# Side-chain substitutions in an antibody Fv against a DUF2442 protein

The target is a DUF2442 domain-containing protein from Gammaproteobacteria, and the sequence used may represent only one domain of it. The binder is an antibody Fv of 222 residues, numbered sequentially along each chain.

Target sequence: MTLPKVSTVIAKPGYILVLKFTDGKTGEVCIAESLHGPLFEPLRKPENFLLAAVDDFGAVYWPLPECNHTPDYAPDALYRMLG

Starting Fv: VH: QVQLVQSGAEVKKPGASVKVSCKASGYTSSSYRISWVRQAPGQGLEWMGVIYGDGSAEYAQKLQGRVTMTTDTSTSTAYMELRSLRSDDTAVYYCARDTQHSLDVWGQGTTVTVSS VL: DIQMTQSPSSLSASVGDRVTITCRASEDIYYLLSWYQQKPGKAPKLLIYAAARLQTGVPSRFSGSGSGTDFTLTISSLQPEDFATYYCQQNFDGRTFGQGTKLEIK

Predicted starting complex, target first:
Amino acid sequence: MTLPKVSTVIAKPGYILVLKFTDGKTGEVCIAESLHGPLFEPLRKPENFLLAAVDDFGAVYWPLPECNHTPDYAPDALYRMLG
Amino acid sequence: QVQLVQSGAEVKKPGASVKVSCKASGYTSSSYRISWVRQAPGQGLEWMGVIYGDGSAEYAQKLQGRVTMTTDTSTSTAYMELRSLRSDDTAVYYCARDTQHSLDVWGQGTTVTVSS
Amino acid sequence: DIQMTQSPSSLSASVGDRVTITCRASEDIYYLLSWYQQKPGKAPKLLIYAAARLQTGVPSRFSGSGSGTDFTLTISSLQPEDFATYYCQQNFDGRTFGQGTKLEIK
């Protein structure tokens, strides 16, 4: 079984990610409960959360222009949240 | 700082192919994506497609079947090949870094002229 | 494909004027809209991304607004260096540019 990969991500208000995976699975997940600690807290600002993008490995990450740290979210975790 | 440097101008006959290169330097992203955009003389910008670091590509529907985009991640170089050239393919061809939210760094452009 | 329609196609204005350019998408693109400035003989330059976020190094007289299908680029006080052609681009599904808006000195 291959690991899931995100193919597209859209950020919505309320810390919601609209996801499509390479296998065609789609859905929305809310990650508000994950937005704590030094790495993820900057994503509580809506202007930062909007920058959700997909890296070359199919993970969701946030390329924040003024931070040295790039928050990311594992695609298998996101896949499981969709059920 | 990221810079994109493209290969030089090309003159081609109808029916030929052209391959333009785009070498990135100063790139430190965990994601490597290059979009290609062309502009015919006196016309607007036309997106052609995007090449991802894993070698997959998405093409504008108008160009599907005539364009191939590739990448060599070991040299940080993207390539765009356009086949079966026609006179209306005469344009400046740009590569640009694609952040998924913008095209934030652009190459200098490559003029391709297609004439008999 | 998602079509992007800009208005107006061309516009004459004076230094100091407030200028507004609009862009309409043929379907909902959320906030996934960017704005570019292009001067003759030059590559385009990114001004605004994610509908309203100012690119680093771009003067604050430029601003973007909108979501869904209707978007606006505003220049609050036009400067001589702002005479150029402006393009919007959707980033939701593929990338599609608007037809451009040429801003000329009056």

The site comprises strand residues Ile10, Ala11, Ala53 to Asp55 and Tyr61, helical residues Glu47, Asn48, Leu50 and Leu51, and loop residues Ala52 and Asp56. Initially, CDR-H1 faces the acidic region around target Asp56, CDR-H3 follows target Leu50 to Val54, and the light chain covers the hydrophobic surface at target Ile10, Leu50 and Leu51.

All structures and outcomes described here are computed predictions of the interface, not measurements. Each variant is compared with its parent, the best design up to that point.

## Heavy Gln100Ser + light Tyr31Lys

Heavy Gln100, in CDR-H3, packs against target Ala53 and hydrogen-bonds to the Val54 backbone. Light Tyr31, in CDR-L1, lies against target Ala11 and Leu50 and bonds to their backbones. Replacing both brings a large predicted loss, and the complex cannot be placed reliably. Serine may lack glutamine's reach, and lysine offers no ring for packing, but their effects cannot be separated.

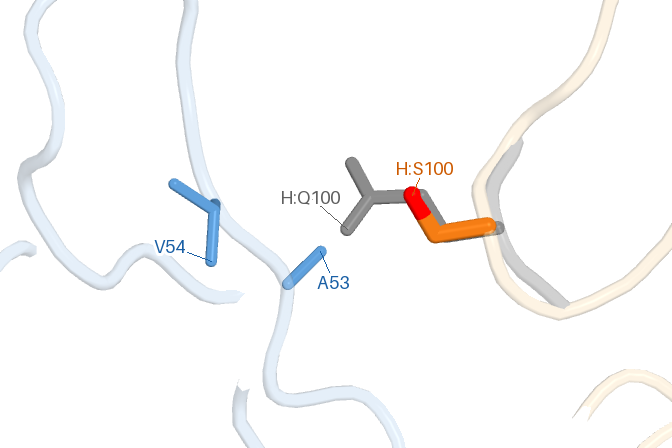
Heavy Gln100Ser on the parent's pose beside target Ala53 and Val54, with the old side chain gray, the new one orange and target residues blue. Dashes in these pictures mark polar contacts in a single prediction; the text follows the consensus of the predictions, so the two can differ.

## Heavy Gln100Arg + heavy His101Trp

Next to Gln100, heavy His101 bonds to the backbones of target Leu50 and Ala52 and rests on Leu51. The variant is expected to reduce affinity sharply. Again no dependable pose emerges, perhaps because two larger side chains crowd a loop lying close to the target's main chain.

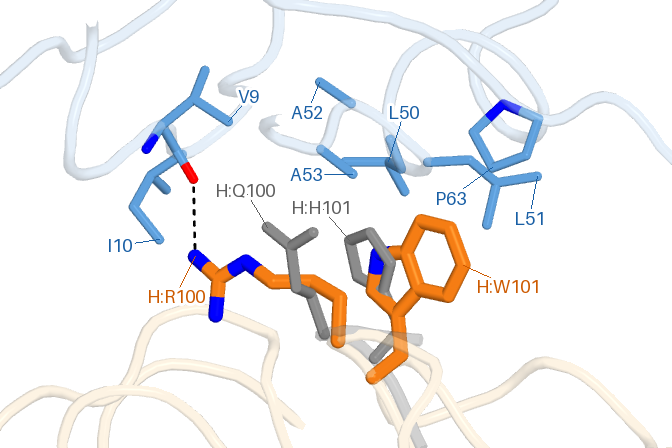
Heavy Gln100Arg and His101Trp near target Val9, Ile10 and Leu50 to Ala53.

## Heavy Tyr32Arg + heavy Arg33Lys

In CDR-H1, heavy Tyr32 makes a backbone hydrogen bond with target Asp56, and heavy Arg33 bonds to the target Val54 backbone. The modelled interface improves greatly, and this variant becomes the parent.

Arg32 keeps the Asp56 bond and packs on target Phe57, while Lys33 engages Val54, Asp55 and Asp56. The pose shifts, bringing heavy Tyr52 onto target Lys5 and Thr22 and releasing heavy Gln100 from its contacts. Added positive charge plausibly suits this acidic region, although neither substitution can be credited alone.

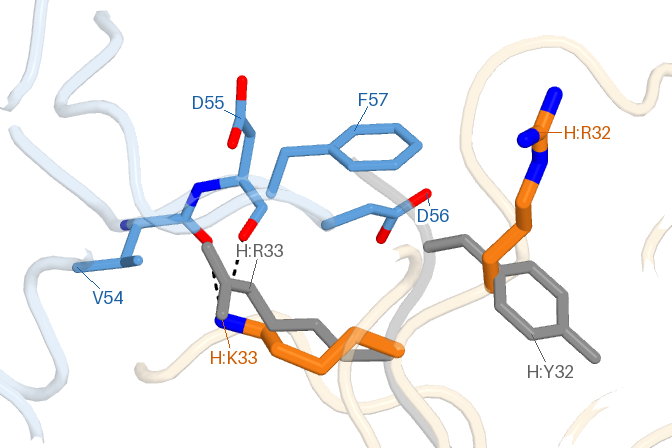
Heavy Tyr32Arg and Arg33Lys beside target Val54 to Phe57, with the old binder laid onto the new pose.

## Heavy Asp54Glu + light Tyr30Asp

Heavy Asp54, in CDR-H2, forms a salt bridge with target Lys5, and light Tyr30, in CDR-L1, packs on target Ile10. The result is a large predicted loss. Light Asp30 retains Ile10 and pairs with target Lys12, but heavy Glu54 loses Lys5 and only grazes Asp56 in a shifted pose. The new charge pair apparently cannot make up for the displaced CDR-H2.

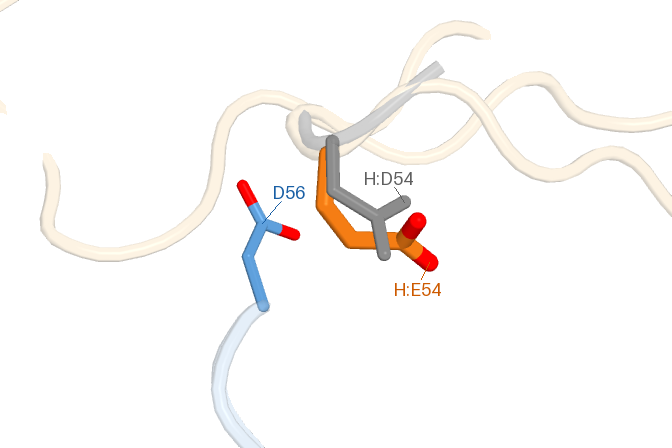
Heavy Asp54Glu near target Asp56, with the old binder laid onto the new pose.

## Heavy Ser30Ala + light Asp93Asn

Heavy Ser30, in CDR-H1, only brushes target Asp56, whereas light Asp93, in CDR-L3, forms a salt bridge with target Lys20. The modelled interface deteriorates markedly. Neither new residue holds a stable contact, and heavy Tyr52 leaves the target. Removing the charge that pairs with Lys20 is a plausible cause.

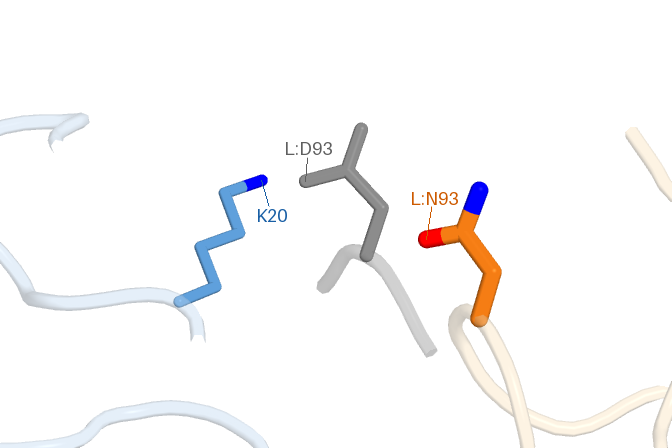
Light Asp93Asn and target Lys20.

## Heavy Ser56Asn + light Tyr30Phe

Heavy Ser56, in CDR-H2, hydrogen-bonds to target Lys5, and light Tyr30 rests on target Ile10. Though conservative, these substitutions are expected to reduce affinity greatly. Phe30 still meets Ile10, but Asn56 scarcely reaches Lys5, and the pose moves at the expense of heavy Tyr52's packing. The arrangement around Lys5 seems easily disturbed.

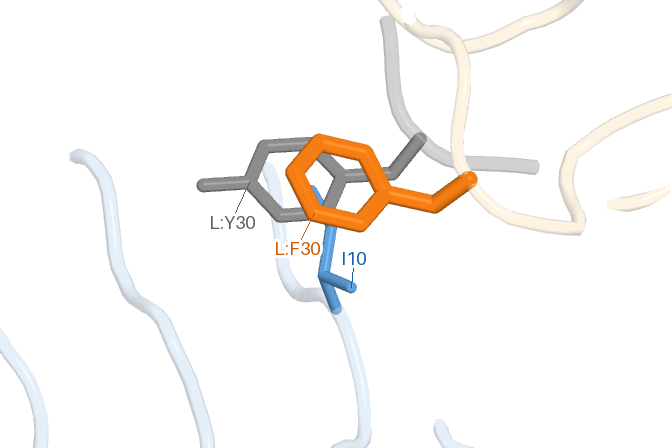
Light Tyr30Phe and target Ile10.

## Heavy Ser30Tyr + light Leu32Val

This variant enlarges heavy Ser30, at the margin of target Asp56, and shortens light Leu32, a CDR-L1 residue packed on target Ile10. A large predicted loss follows. Val32 keeps Ile10, while heavy Tyr30 merely skims target Asp55, Asp56 and Tyr61. Heavy Lys33 and Tyr52 lose packing, so the added ring may disturb its neighbours without gaining a hold.

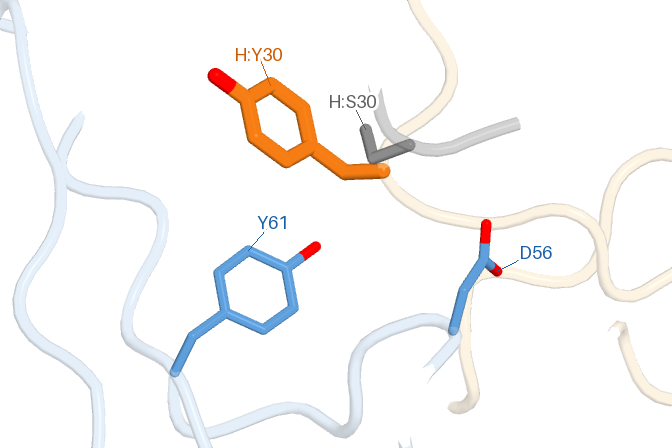
Heavy Ser30Tyr beside target Asp56 and Tyr61.

## Heavy Ser31Asn + light Leu32Met

Heavy Ser31, in CDR-H1, makes a backbone hydrogen bond with target Asp56, and light Leu32 contacts target Ile10. The modelled interface deteriorates severely. In the altered pose, Met32 has no lasting contact, and both Asn31 and heavy Lys33 lose their backbone bonds with Asp56. A loosened CDR-H1 may explain the outcome.

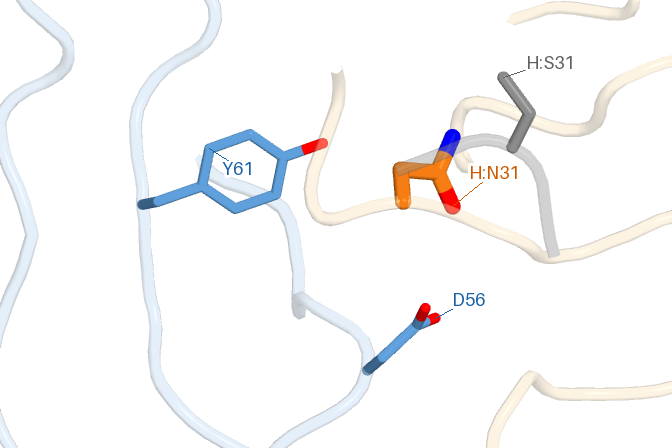
Heavy Ser31Asn beside target Asp56 and Tyr61, with the old binder laid onto the new pose.

## Heavy Arg32Lys + heavy Tyr52Lys + light Phe92Asp

Heavy Arg32 touches target Asp56 and Phe57, and heavy Tyr52, in CDR-H2, packs on target Lys5 and Thr22. Light Phe92, in CDR-L3, covers target Ile10 and Lys20 and makes a backbone bond with Thr8. The variant is expected to reduce affinity. Lys32 keeps Asp56 but loses Phe57, and Lys52 and Asp92 make only glancing contacts as the pose shifts. A carboxylate is probably a poor replacement for a ring against Ile10.

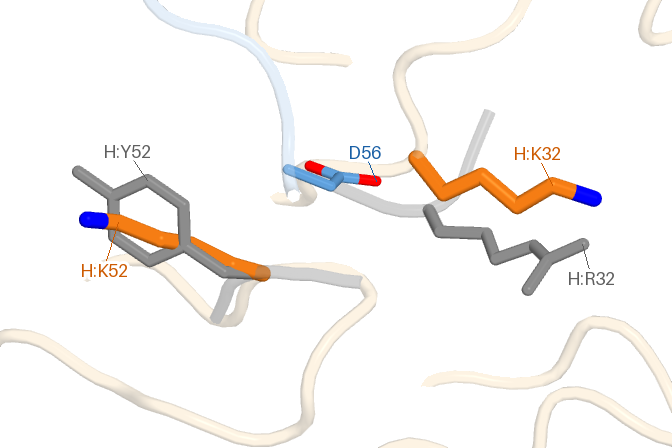
Heavy Arg32Lys and Tyr52Lys near target Asp56, with the old binder laid onto the new pose.

## Heavy Ser31Arg + heavy Tyr52Lys + heavy Thr99Asn

Heavy Ser31 bonds to target Asp56, Tyr52 rests on target Lys5 and Thr22, and Thr99, in CDR-H3, lightly touches target Ala53 and Val54. Together, the substitutions give a predicted loss. Arg31 nevertheless forms salt bridges with target Asp55 and Asp72, packs on Tyr61 and bonds to Thr70. Lys52 and Asn99 contact little, and the shifted pose weakens heavy Lys33's hold on Asp56, which may offset the new charge pairs.

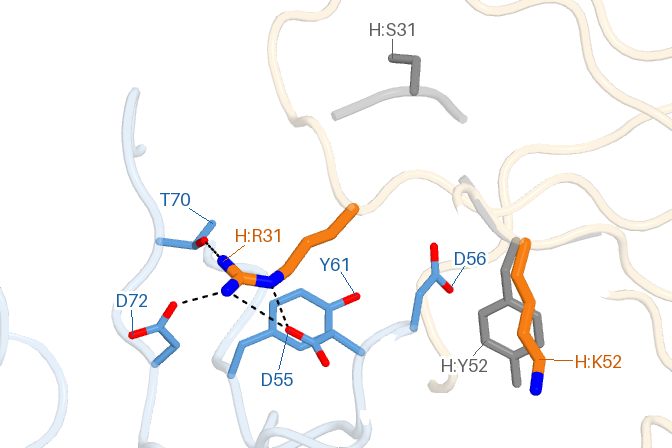
Heavy Ser31Arg and Tyr52Lys with target Asp55, Asp56, Tyr61, Thr70 and Asp72, the old binder laid onto the new pose.

## Heavy Ser31Asn + light Arg53Val + light Asn91His

Besides heavy Ser31 at target Asp56, this variant alters light Arg53, which packs on target Leu51 from CDR-L2, and light Asn91, which grazes target Thr8 from CDR-L3. The predicted loss is large. Asn31 again lacks the Asp56 bond, and neither light-chain replacement stays in contact. Valine is probably too short to reach Leu51.

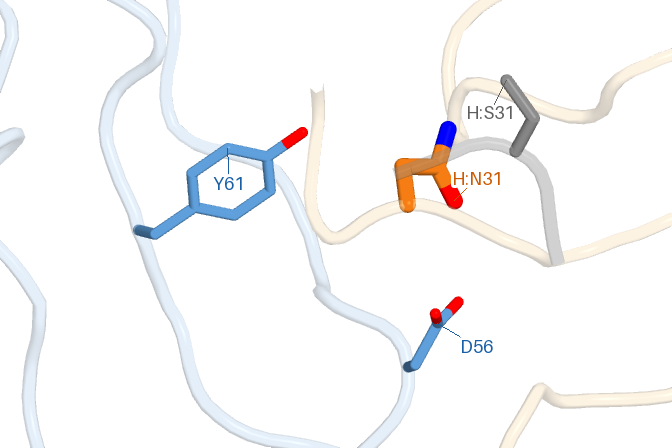
Heavy Ser31Asn near target Asp56 and Tyr61, with the old binder laid onto the new pose.

## Heavy Lys33Arg + heavy Tyr52Lys + light Tyr30Leu

Heavy Lys33 engages target Val54 to Asp56, heavy Tyr52 packs on target Lys5 and Thr22, and light Tyr30 lies on target Ile10. This combination is expected to enhance affinity and becomes the parent.

Light Leu30 now packs on target Lys12, while the restored heavy Arg33 and the new Lys52 hardly touch the target. The pose shifts: CDR-H2 gives up its hold on Lys5, heavy Ser30 gains a main-chain bond with target Asp56, and heavy Ser31 bonds to the Val54 backbone and packs on Tyr61. The gain probably reflects this reseating of CDR-H1. Since Tyr52Lys also appears in less favourable variants, its value is uncertain.

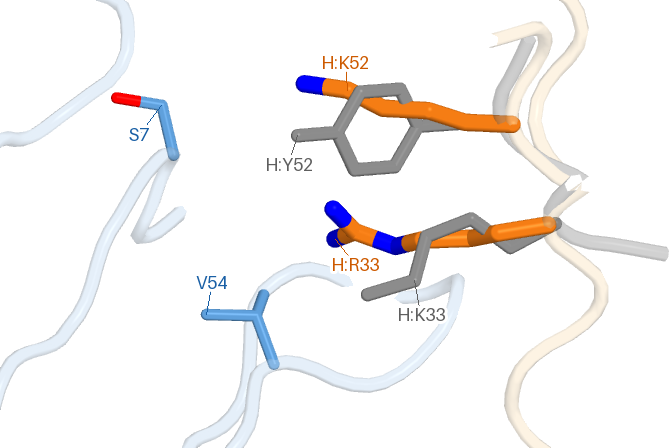
Heavy Lys33Arg and Tyr52Lys near target Ser7 and Val54, with the old binder laid onto the new pose.

## Light Leu30Asn + light Leu32Gly

These CDR-L1 leucines pack on target Lys12 and Ile10, respectively. The modelled interface deteriorates sharply. Asn30 only skims target Ala11 to Pro13, Gly32 has no steady partner, and heavy Ser30 and Ser31 lose their recently gained contacts. Removing this much bulk from CDR-L1 may unsettle the whole Fv on the target.

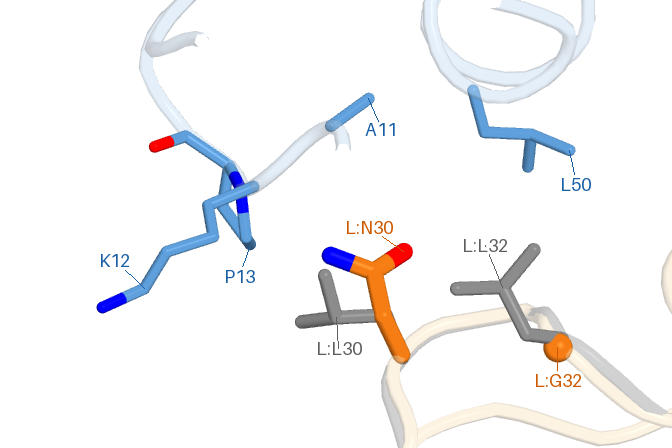
Light Leu30Asn and Leu32Gly with target Ala11, Lys12, Pro13 and Leu50, the old binder laid onto the new pose.

## Heavy Asp54Lys + heavy Gln100Ile

In this parent, heavy Asp54 lies loosely near target Lys5 and Asp56, and heavy Gln100 once more packs on target Ala53 and bonds to the Val54 backbone. Affinity is predicted to fall steeply, and no trustworthy pose is found. Isoleucine's side chain cannot hydrogen-bond, and heavy Lys54 may repel target Lys5; either could contribute.

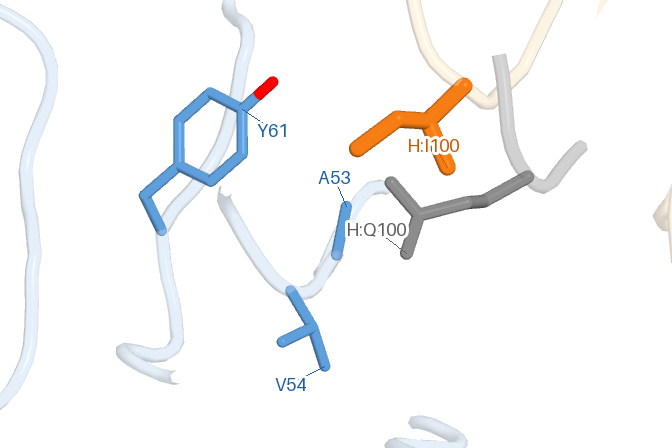
Heavy Gln100Ile beside target Ala53, Val54 and Tyr61.

## Heavy Ser30Thr + heavy Gly53Arg + heavy His101Arg

Heavy Ser30 shares a main-chain bond with target Asp56, which Gly53 in CDR-H2 just touches. Heavy His101 packs on target Leu51 and bonds to the Leu51 and Ala52 backbones. The outcome is a large predicted loss. Heavy Arg53 packs on Asp56, but Thr30 loses its bond there, and Arg101 trades Leu51 for the target Val9 backbone. Histidine's compact ring may fit this spot better than a long, flexible side chain.

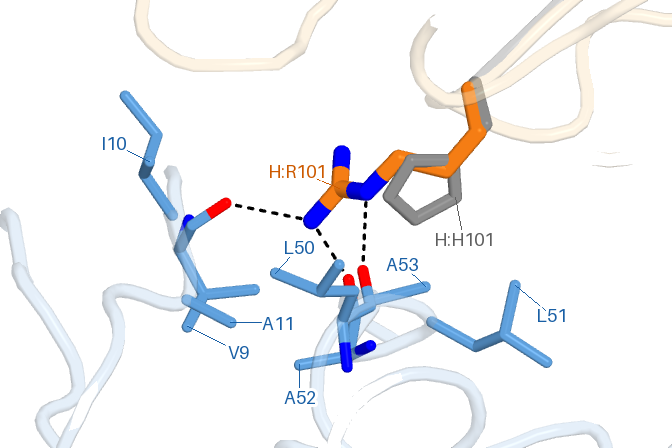
Heavy His101Arg among target Val9 to Ala11 and Leu50 to Ala53.

## Heavy Arg32Leu + light Leu30Tyr

Heavy Arg32 makes a backbone bond with target Asp56, and light Leu30 packs on target Lys12. The variant is expected to reduce affinity substantially. Light Tyr30 returns to target Ile10, heavy Leu32 has no persistent contact, and heavy Ser30 and Ser31 lose their seating, although Ser31 now bonds to Asp56. This is consistent with a preference for positive charge near the acidic region, though the tyrosine may also matter.

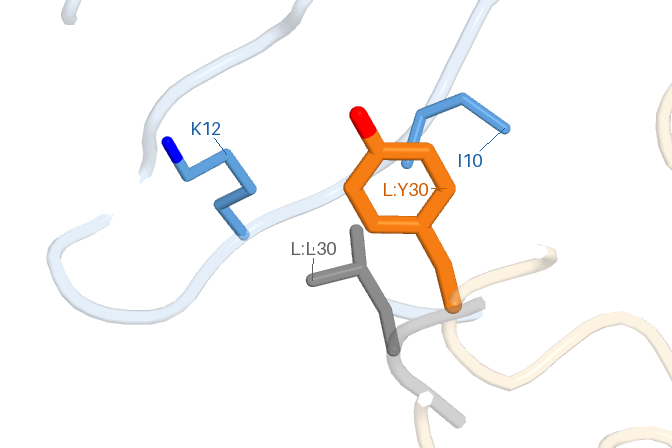
Light Leu30Tyr with target Ile10 and Lys12.

## Heavy Ser30Arg + light Leu32Gln

Heavy Ser30 holds target Asp56 through its main chain, and light Leu32 packs on target Ile10. The modelled interface improves, making this variant the parent. Arg30 preserves the main-chain bond, packs on target Tyr61 and forms salt bridges with Asp55 and Asp72, whereas Gln32 only brushes Ile10. Arginine is the likelier source of the gain, since it reaches the acidic pair without displacing CDR-H1, but it is not tested alone.

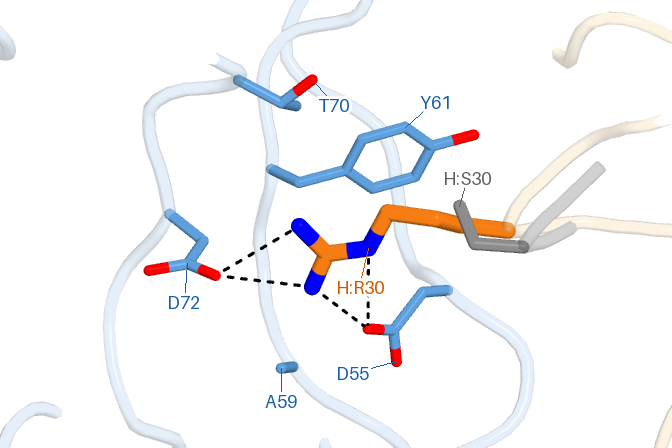
Heavy Ser30Arg with target Asp55, Ala59, Tyr61, Thr70 and Asp72.

## Heavy Arg30Gly + heavy Ser31Thr + heavy Gly53Thr

Heavy Arg30 bridges target Asp55 and Asp72, Ser31 contacts target Val54 and Tyr61, and Gly53 sits at the edge of target Asp56. A large predicted loss results. Thr53 packs on Asp56, but Gly30 and Thr31 retain only slight contacts. Losing the salt bridges together with the CDR-H1 hydrogen bonds is the probable reason.

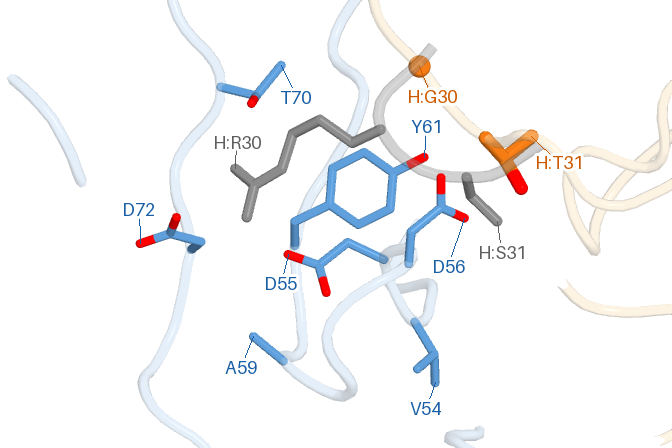
Heavy Arg30Gly and Ser31Thr with target Val54 to Asp56, Tyr61 and Asp72.

## The final design and what the target favours

The best design carries heavy Ser30Arg + Tyr32Arg + Tyr52Lys and light Tyr30Leu + Leu32Gln. Its interface is confidently modelled and represents a large predicted gain over the start.

Final Fv: VH: QVQLVQSGAEVKKPGASVKVSCKASGYTSRSRRISWVRQAPGQGLEWMGVIKGDGSAEYAQKLQGRVTMTTDTSTSTAYMELRSLRSDDTAVYYCARDTQHSLDVWGQGTTVTVSS VL: DIQMTQSPSSLSASVGDRVTITCRASEDILYQLSWYQQKPGKAPKLLIYAAARLQTGVPSRFSGSGSGTDFTLTISSLQPEDFATYYCQQNFDGRTFGQGTKLEIK

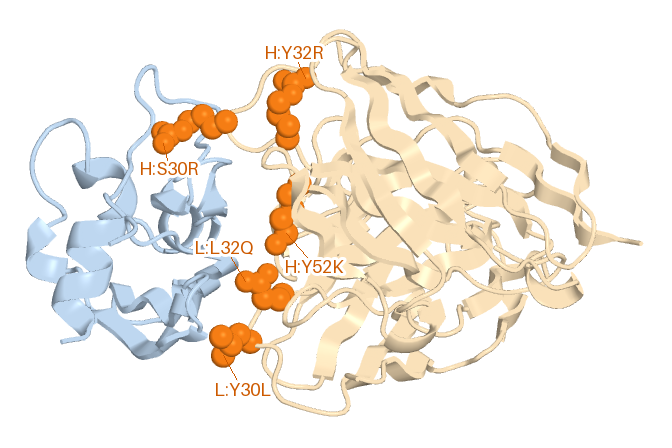
The final complex, with the target pale blue, the binder pale orange and side chains that differ from the start as orange spheres.

The predictions favour a basic CDR-H1 against the target's acidic region. A long cationic side chain at heavy position 30 reaches target Asp55 and Asp72 while packing on Tyr61. Beside it, a small serine at heavy 31 contacts target Val54 and Tyr61, and arginine at heavy 32 holds Asp56 through a backbone bond.

The target's exposed main chain from Leu50 to Val54 appears to prefer medium-sized hydrogen-bonding side chains, here heavy Gln100 and His101. Its hydrophobic surface suits aromatic rings, with light Tyr31 on target Leu50, framework light Tyr49 on Leu51 and light Phe92 on Ile10. Light Arg53 adds packing on target Leu51 and a bond to the Glu47 backbone.

The predictions argue against replacing heavy Gln100 or His101, enlarging heavy Ser31, putting charge in place of light Tyr31 or Phe92, and stripping bulk from CDR-L1. Because substitutions are always combined, these preferences remain inferences. A new salt bridge does not by itself ensure a predicted gain, and it seems to help most when the surrounding backbone contacts survive.